The target was a Rap1a immunity protein domain-containing protein from Terriglobia.

Target sequence: MRHLPRLLMLVTIVSCPAAEQMKVGDLYKMCTSSNQIDKTACSFYVLGVFEGAGLGAGAVRDKSGTFRELKDKPFCVPEGLSSAAMELVVKMKMGEDLAVYPQDREMPAVSFVIGVIVHEFPCQKAN

Starting nanobody, numbered sequentially along the chain: EVQLVESGGGVVQPGGSLRLSCVASRITDSSIWMAWYRQTPGNQRDWLATIFYGGETFYADSVKGRFTVSRDNAKNTVYLQMNSLRPEDTALYYCRDFFHNYWGQGTLVTVSS

All structures and mutation effects described here were computed, and none was measured by experiment.

## Variant 1: Phe52Ile + Phe98Leu

The Phe52Ile + Phe98Leu change was predicted to help binding greatly. In CDR2, Phe52 had lain against the target's Ser111, Ile114 and Gly115, whereas isoleucine kept only Ile114. In CDR3, Phe98 had touched the target's Asp97, Met107 and Phe112, whereas leucine kept only Met107.

Elsewhere, binder Trp33 traded target Met107 for Val116, binder Tyr37 reached target Gln103, and binder Phe99 gained a backbone hydrogen bond to target His119. The binder's Ile32 and Gln44 lost their packing against target Val118 and Pro102, respectively. The smaller hydrophobic side chains may have let the surfaces settle together better, though neither was tested alone. This variant became the working design.

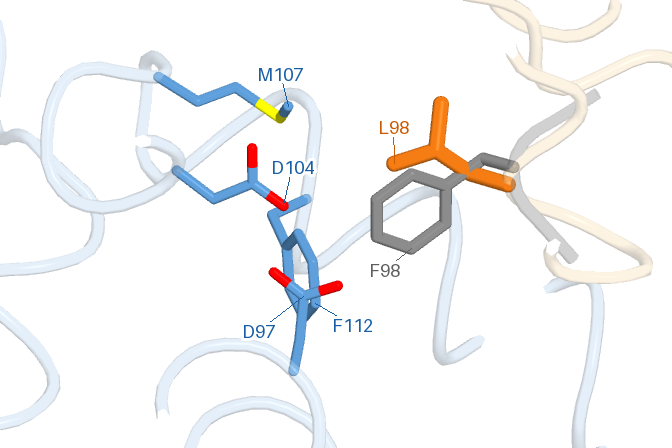
Phe98Leu is shown with the old side chain in gray, the new one in orange, and target residues Asp97, Asp104, Met107 and Phe112 in blue. In every panel, a dashed line is a polar contact in that particular model; the discussion ignores those that don't recur across predictions.

## Variant 2: Ile32Lys + His100Tyr

In terms of predicted binding, Ile32Lys + His100Tyr was neither a gain nor a loss. Neither position 32 in CDR1 nor position 100 in CDR3 made lasting contact with the target before or after, which probably explains the indifference. The working design was unchanged.

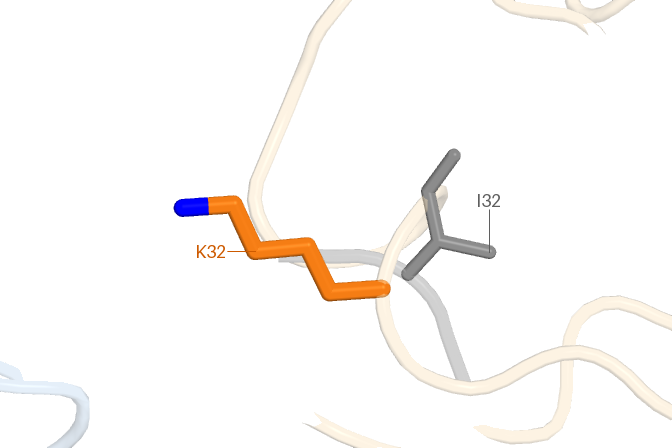
Ile32Lys is shown with no target residue near enough to draw.

## Variant 3: Gly54Asp + Phe58Tyr

For Gly54Asp + Phe58Tyr, the model indicated impaired binding. In CDR2, Gly54 had grazed target Val60, while aspartate found no steady partner. Tyr58 kept phenylalanine's contacts with target Pro108, Val110 and Ser111. These small differences did not explain the loss, and both mutations were dropped.

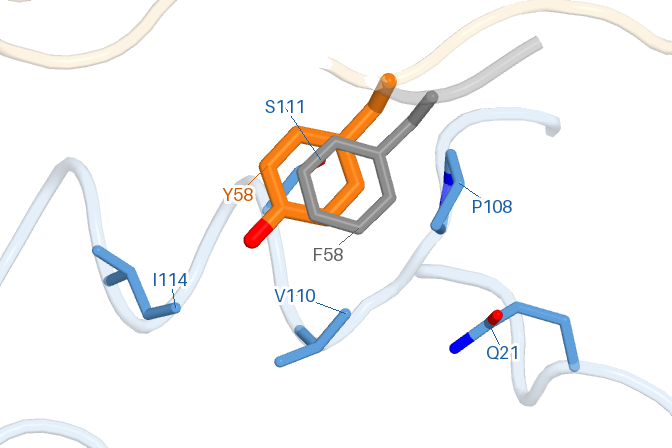
Phe58Tyr is shown beside target Pro108, Val110 and Ser111.

## Variant 4: Tyr53Trp + Phe58Arg + Arg96Lys

With Tyr53Trp + Phe58Arg + Arg96Lys in place, the binder was predicted to fall far short of the working design, and it could not be placed reliably on the target. Binder Tyr53 had rested on target Pro74, and binder Phe58 on the largely nonpolar patch around target Pro108 and Val110. In CDR3, Arg96 had formed salt bridges to target Asp97 and Asp104. Arginine may have suited the nonpolar patch poorly, and lysine, though still positive, lacks arginine's broad hydrogen-bonding group.

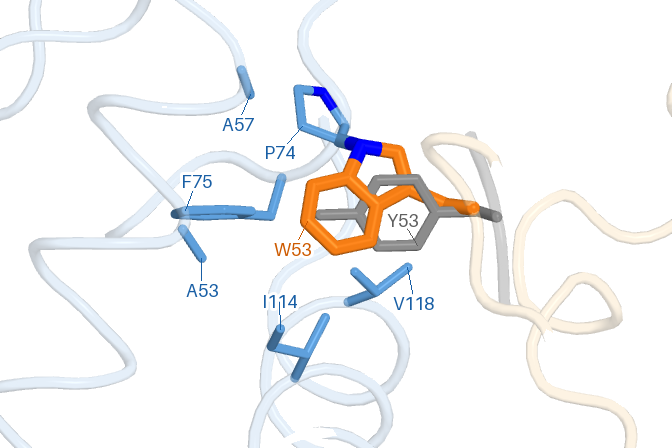
Tyr53Trp is shown near target Ala57, Pro74, Phe75 and Val118.

## Variant 5: Thr50Leu + Phe58Arg

Relative to the working design, Thr50Leu + Phe58Arg made the nanobody a far poorer predicted binder. Thr50 in CDR2 had only brushed target Met107 and Ser111, and no trustworthy complex emerged to show the new contacts. As in variant 4, putting a charge where an aromatic ring had covered target Pro108 and Val110 was a plausible cause, but leucine could also have crowded the interface.

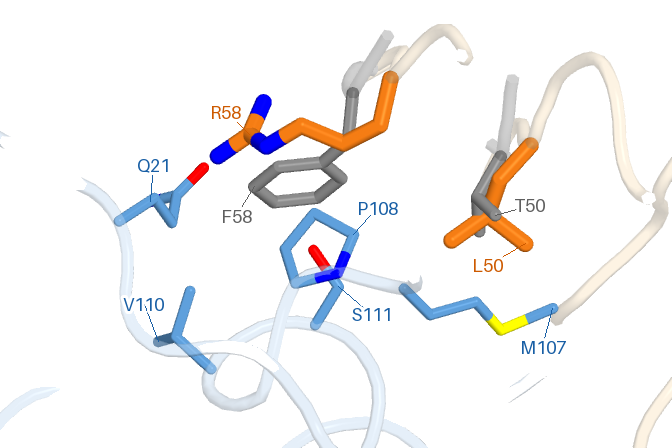
Phe58Arg and Thr50Leu are shown with target Met107, Pro108, Val110 and Ser111.

## Variant 6: Thr50Val + Tyr53Asn + Gly54Gln

The Thr50Val + Tyr53Asn + Gly54Gln variant was expected to bind less tightly than the working design. In CDR2, Val50 packed against target Met107 and Gln54 reached target Leu70, but Asn53 gave up target Pro74 and merely skimmed Val118. Binder Phe99 gained contact with target Lys93 and Glu120 while losing its backbone hydrogen bond to His119, and binder Tyr37 left target Gln103. The new contacts apparently did not repay those lost.

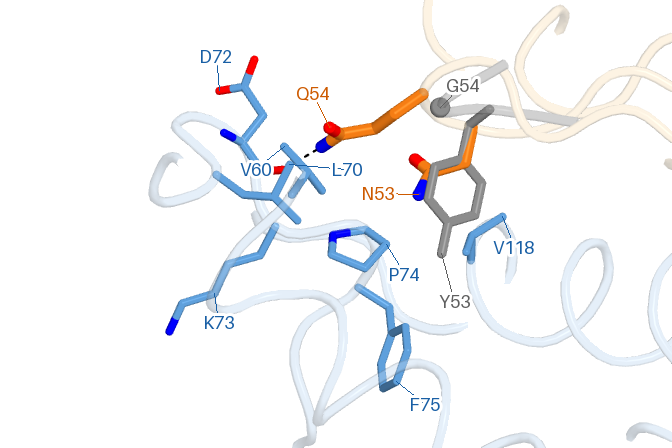
Tyr53Asn and Gly54Gln are shown among target Val60, Leu70, Pro74 and Val118.

## Variant 7: Thr50Arg + Ile52Phe + Phe99Asp

The Thr50Arg + Ile52Phe + Phe99Asp change was predicted to hurt binding severely. Before it, binder Thr50 had sat close to target Met107, binder Ile52 on target Ile114, and binder Phe99 on target His119. Afterward, the binding mode was too uncertain to interpret. New charges at the interface and the return of the bulky ring at position 52 could each have contributed.

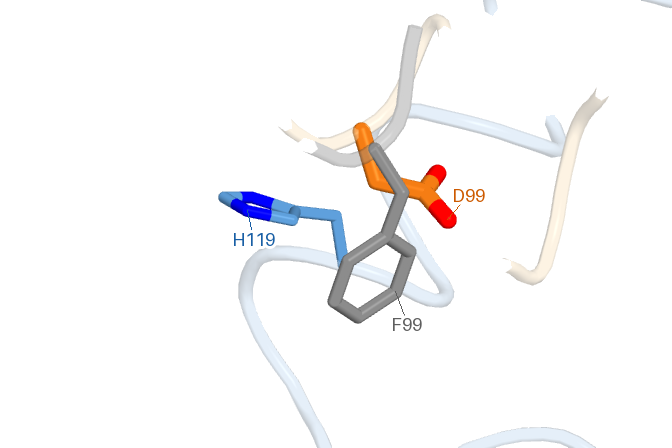
Phe99Asp is shown beside target His119, with the variant laid onto the working design's pose.

## Variant 8: Trp33Leu + Arg96Tyr

In modelled binding, Trp33Leu + Arg96Tyr was a large step backward, leaving no dependable pose. Trp33 in CDR1 had spanned target Phe112, Gly115 and Val116, a surface that leucine probably could not cover as well. Uncharged tyrosine also could not replace binder Arg96's salt bridges to target Asp97 and Asp104. The two effects could not be separated.

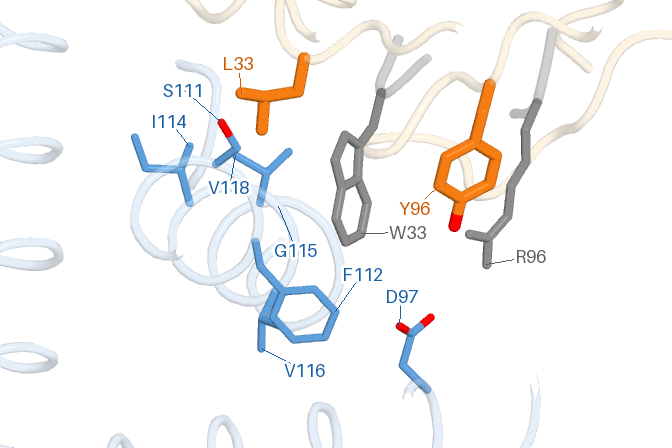
Trp33Leu and Arg96Tyr are shown with target Asp97, Phe112, Gly115 and Val116.

## Variant 9: Phe99Ala + His100Tyr + Asn101Asp

Modelling of Phe99Ala + His100Tyr + Asn101Asp pointed to improved binding. In CDR3, Ala99 kept both the packing and the backbone hydrogen bond with target His119, so neither required the phenyl ring. Binder Tyr100 now leaned on that histidine too, where His100 had had no stable contact. Binder Asn101 had scarcely reached the target's Tyr101, but aspartate packed against it and formed a hydrogen bond, a good match of carboxylate and phenolic hydroxyl.

His100Tyr had brought no gain in variant 2, so any benefit from it may have depended on its neighbors. All three mutations entered the working design.

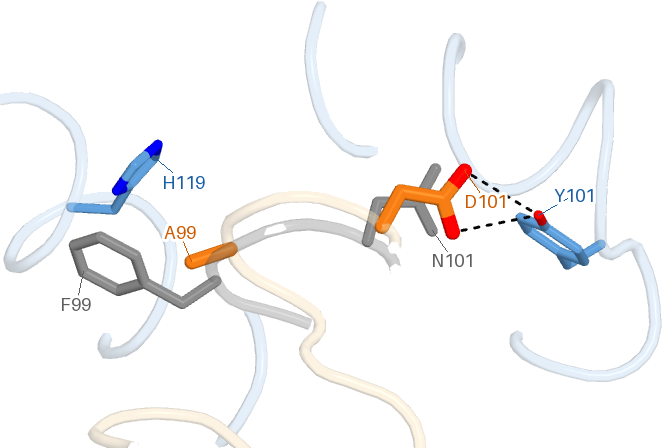
Phe99Ala and Asn101Asp are shown with target Tyr101 and His119.

## Variant 10: Tyr53Phe + Asp101Glu

Carrying Tyr53Phe + Asp101Glu, the binder underperformed the new working design in the predictions. Binder Tyr53 had touched target Pro74 and Val118, whereas phenylalanine touched Pro74 and Ala57. Binder Glu101 lost the hydrogen bond and packing with target Tyr101 and brought its negative charge near target Asp97. The backbone hydrogen bond from framework Arg45 to target Gln103 also disappeared. The longer acid seemed to have exchanged a favorable contact for repulsion.

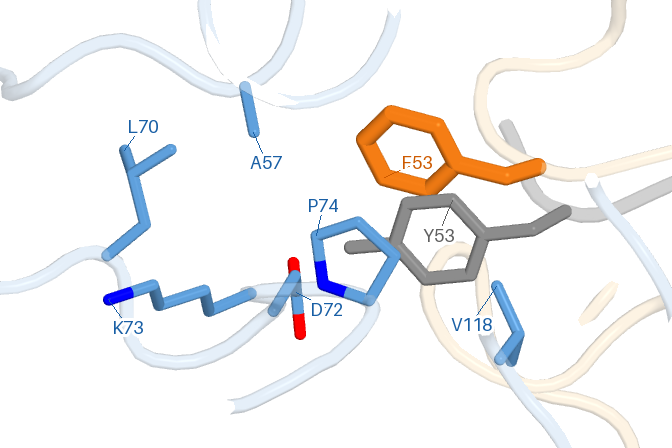
Tyr53Phe is shown near target Ala57, Pro74 and Val118.

## Variant 11: Ser30Arg + Tyr53Phe

Compared with the working design, Ser30Arg + Tyr53Phe gave an equivalent predicted binder. Position 30 in CDR1 had no persistent target contact with either side chain, and binder Phe53 preserved the packing against target Pro74 and Val118. The tyrosine hydroxyl thus appeared dispensable, making Asp101Glu the likelier cause of the previous loss. Neither mutation was kept.

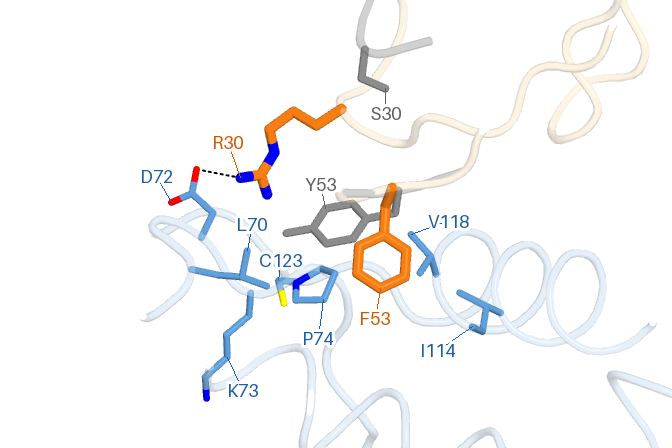
Tyr53Phe and Ser30Arg are shown with target Pro74, Val118 and Cys123.

## Variant 12: Trp33Tyr + Ile52Tyr + Tyr53Asp

The Trp33Tyr + Ile52Tyr + Tyr53Asp variant was expected to bind far less tightly than the working design. Binder Tyr33 touched target Ile114 in place of Phe112, Gly115 and Val116. Position 52 lost its hold on target Ser111 and Ile114, and position 53 on Pro74 and Val118.

Further away, binder Phe58 lost target Val110, binder Gln44 shifted from target Gln103 to Pro102, and binder Arg45 lost its backbone hydrogen bond. This widespread loss of mostly hydrophobic packing probably accounted for the decline.

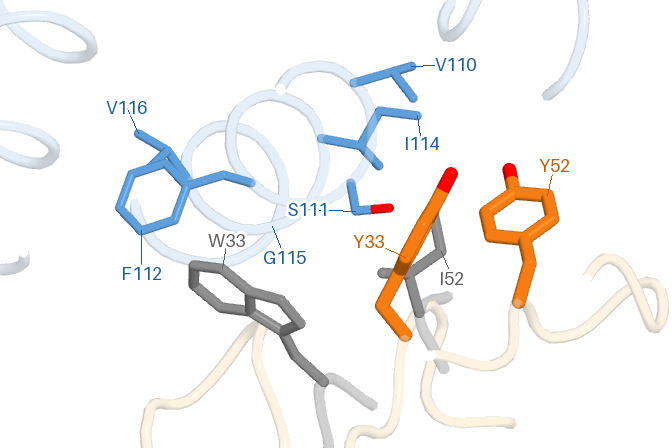
Trp33Tyr and Ile52Tyr are shown against target Ser111, Phe112, Ile114, Gly115 and Val116.

## Variant 13: Thr50Tyr + Arg96Ser + Tyr100Phe

The Thr50Tyr + Arg96Ser + Tyr100Phe change badly hurt computed binding, and the nanobody found no convincing position on the target. Serine had neither the reach nor the charge of binder Arg96 for target Asp97 and Asp104, and tyrosine may have been too large beside target Met107 and Ser111. Whether binder Phe100 could still rest on target His119 was unresolved.

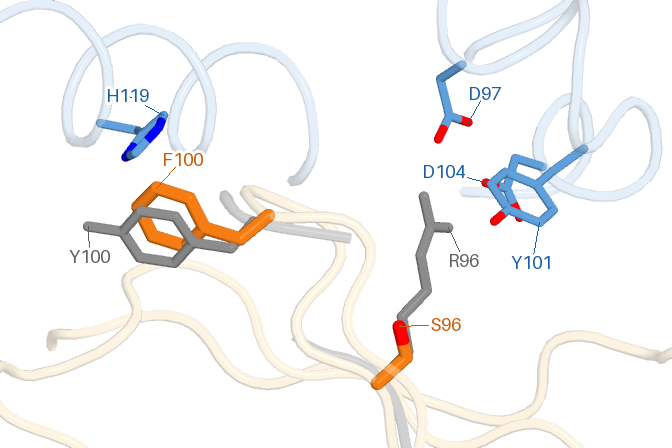
Tyr100Phe and Arg96Ser are shown with target Asp97, Tyr101, Asp104 and His119, with the variant laid onto the working design's pose.

## Variant 14: Ser30Arg + Ile32Lys + Tyr53Phe

For predicted binding, Ser30Arg + Ile32Lys + Tyr53Phe was neither an advance nor a setback. Binder Arg30 lightly touched target His119, binder Lys32 lost isoleucine's faint contact with target Val118, and binder Phe53 kept target Pro74 but not Val118. These CDR1 positions seemed peripheral enough to accept charges without profiting from them. The working design stood.

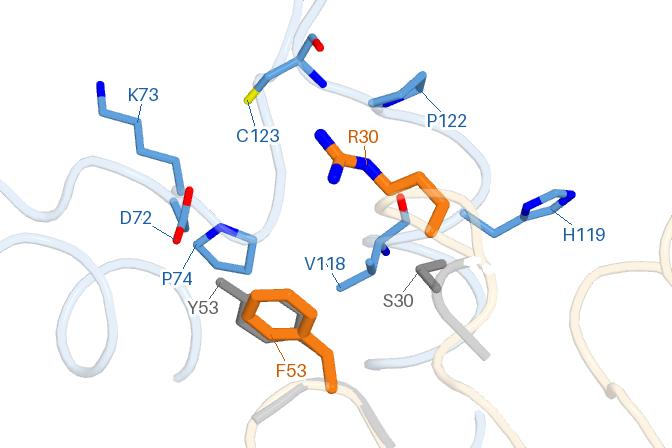
Tyr53Phe and Ser30Arg are shown near target Pro74, Val118 and His119.

## Variant 15: Ile32Lys + Tyr53Phe

Set against the working design, Ile32Lys + Tyr53Phe left the nanobody a comparable binder in the model. Again both positions let go of target Val118, while the ring at 53 stayed on target Pro74. The similar result without Ser30Arg suggested that its glancing contact had added little. These mutations were not adopted.

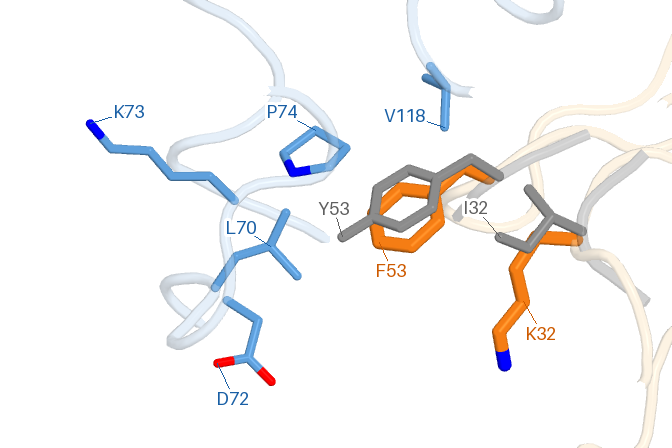
Tyr53Phe and Ile32Lys are shown with target Leu70, Pro74 and Val118.

## Variant 16: Ile32Thr + Trp33Tyr + Ala99Leu

The Ile32Thr + Trp33Tyr + Ala99Leu variant was predicted to bind much more weakly than the working design. Binder Thr32 lost a marginal contact with target Val118, and binder Tyr33 retained target Gly115 but not Phe112 or Val116. Binder Leu99 kept alanine's interactions with target His119 and added Gly115 and Val118. Losing tryptophan's broad ring was a likely cause, consistent with variants 8 and 12, although crowding by leucine could not be excluded.

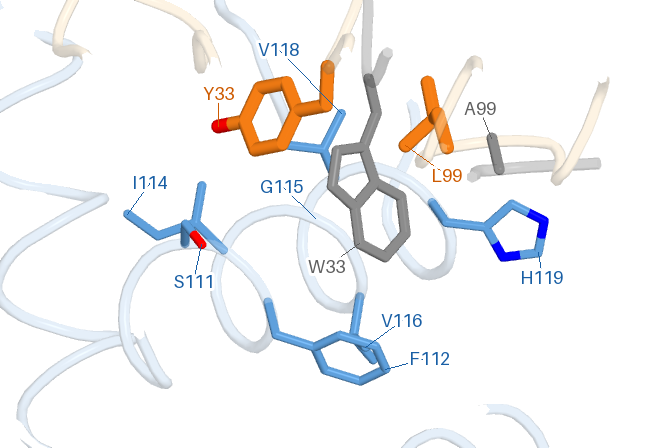
Trp33Tyr and Ala99Leu are shown against target Phe112, Gly115, Val116, Val118 and His119.

## Variant 17: Arg96Val + Ala99Gln + Tyr100His

The prediction for Arg96Val + Ala99Gln + Tyr100His was sharply impaired binding, with no well-defined complex. Valine removed the charge that had paired with target Asp97 and Asp104, while the other mutations altered the CDR3 residues lying on target His119. Lost salt bridges would fit every replacement of binder Arg96, though none was made alone.

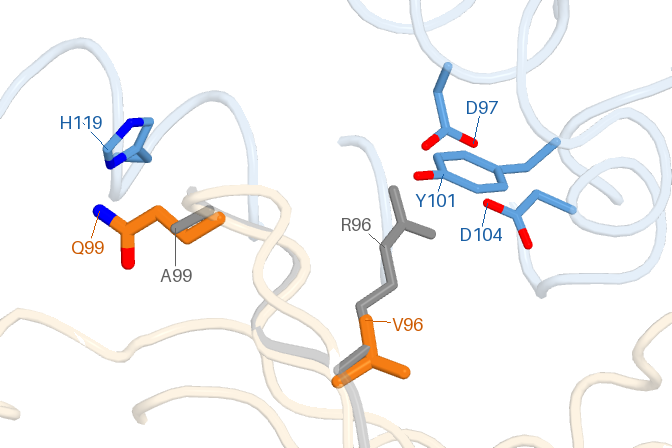
Ala99Gln and Arg96Val are shown near target Asp97, Tyr101, Asp104 and His119, with the variant laid onto the working design's pose.

## Variant 18: Thr50Tyr + Leu98Trp + Tyr100Leu

With Thr50Tyr + Leu98Trp + Tyr100Leu in place, the binder was predicted to perform far below the working design, and its placement was uncertain. Binder Leu98 had packed against target Met107, with binder Thr50 just touching the same residue, so two large aromatic rings may have overfilled that space. Leucine at 100 also removed the ring that had lain on target His119.

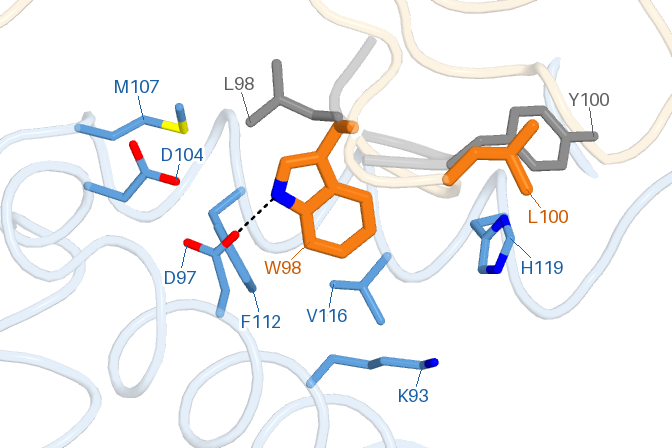
Leu98Trp and Tyr100Leu are shown with target Asp97, Met107, Phe112 and His119.

## The final design and what the target favored

The best design overall was variant 9, which carried Phe52Ile + Phe98Leu + Phe99Ala + His100Tyr + Asn101Asp and was predicted to bind far better than the starting nanobody, with a confidently modelled interface.

Final sequence: EVQLVESGGGVVQPGGSLRLSCVASRITDSSIWMAWYRQTPGNQRDWLATIIYGGETFYADSVKGRFTVSRDNAKNTVYLQMNSLRPEDTALYYCRDLAYDYWGQGTLVTVSS

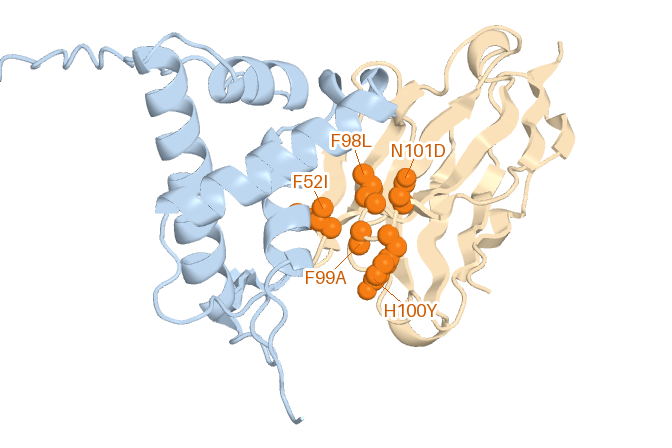
The final complex is shown with the target in pale blue, the binder in pale orange, and the side chains that differ from the start as orange spheres.

The predictions favored hydrophobic coverage of the target's helix from Val110 to His119 and its surroundings. That meant tryptophan at binder position 33 over target Phe112, Gly115 and Val116, phenylalanine at 58 on target Pro108 and Val110, and tyrosine or phenylalanine at 53 on target Pro74. Medium-sized aliphatic residues at 52 and 98, introduced together, did better than phenylalanines against target Ile114 and Met107.

On the polar side, they favored arginine at 96 for target Asp97 and Asp104. They also favored the combination of Ala99 and Tyr100 on target His119 with a short acid at 101 for target Tyr101. The unmutated framework completed the interface, with binder Tyr37 on target Asp104, Gln44 and Arg45 on target Gln103, Trp47 on target Glu106 to Pro108, and Trp103 on target Tyr101.

Mutations at binder positions 30 and 32 offered no apparent gain. Because mutations always came in groups, the individual liabilities were inferred, but the predictions argued against replacing Trp33 or Arg96, putting bulky residues at 50, 52 or 98, removing the ring at 53, placing a positive charge at 58, or lengthening the acid at 101.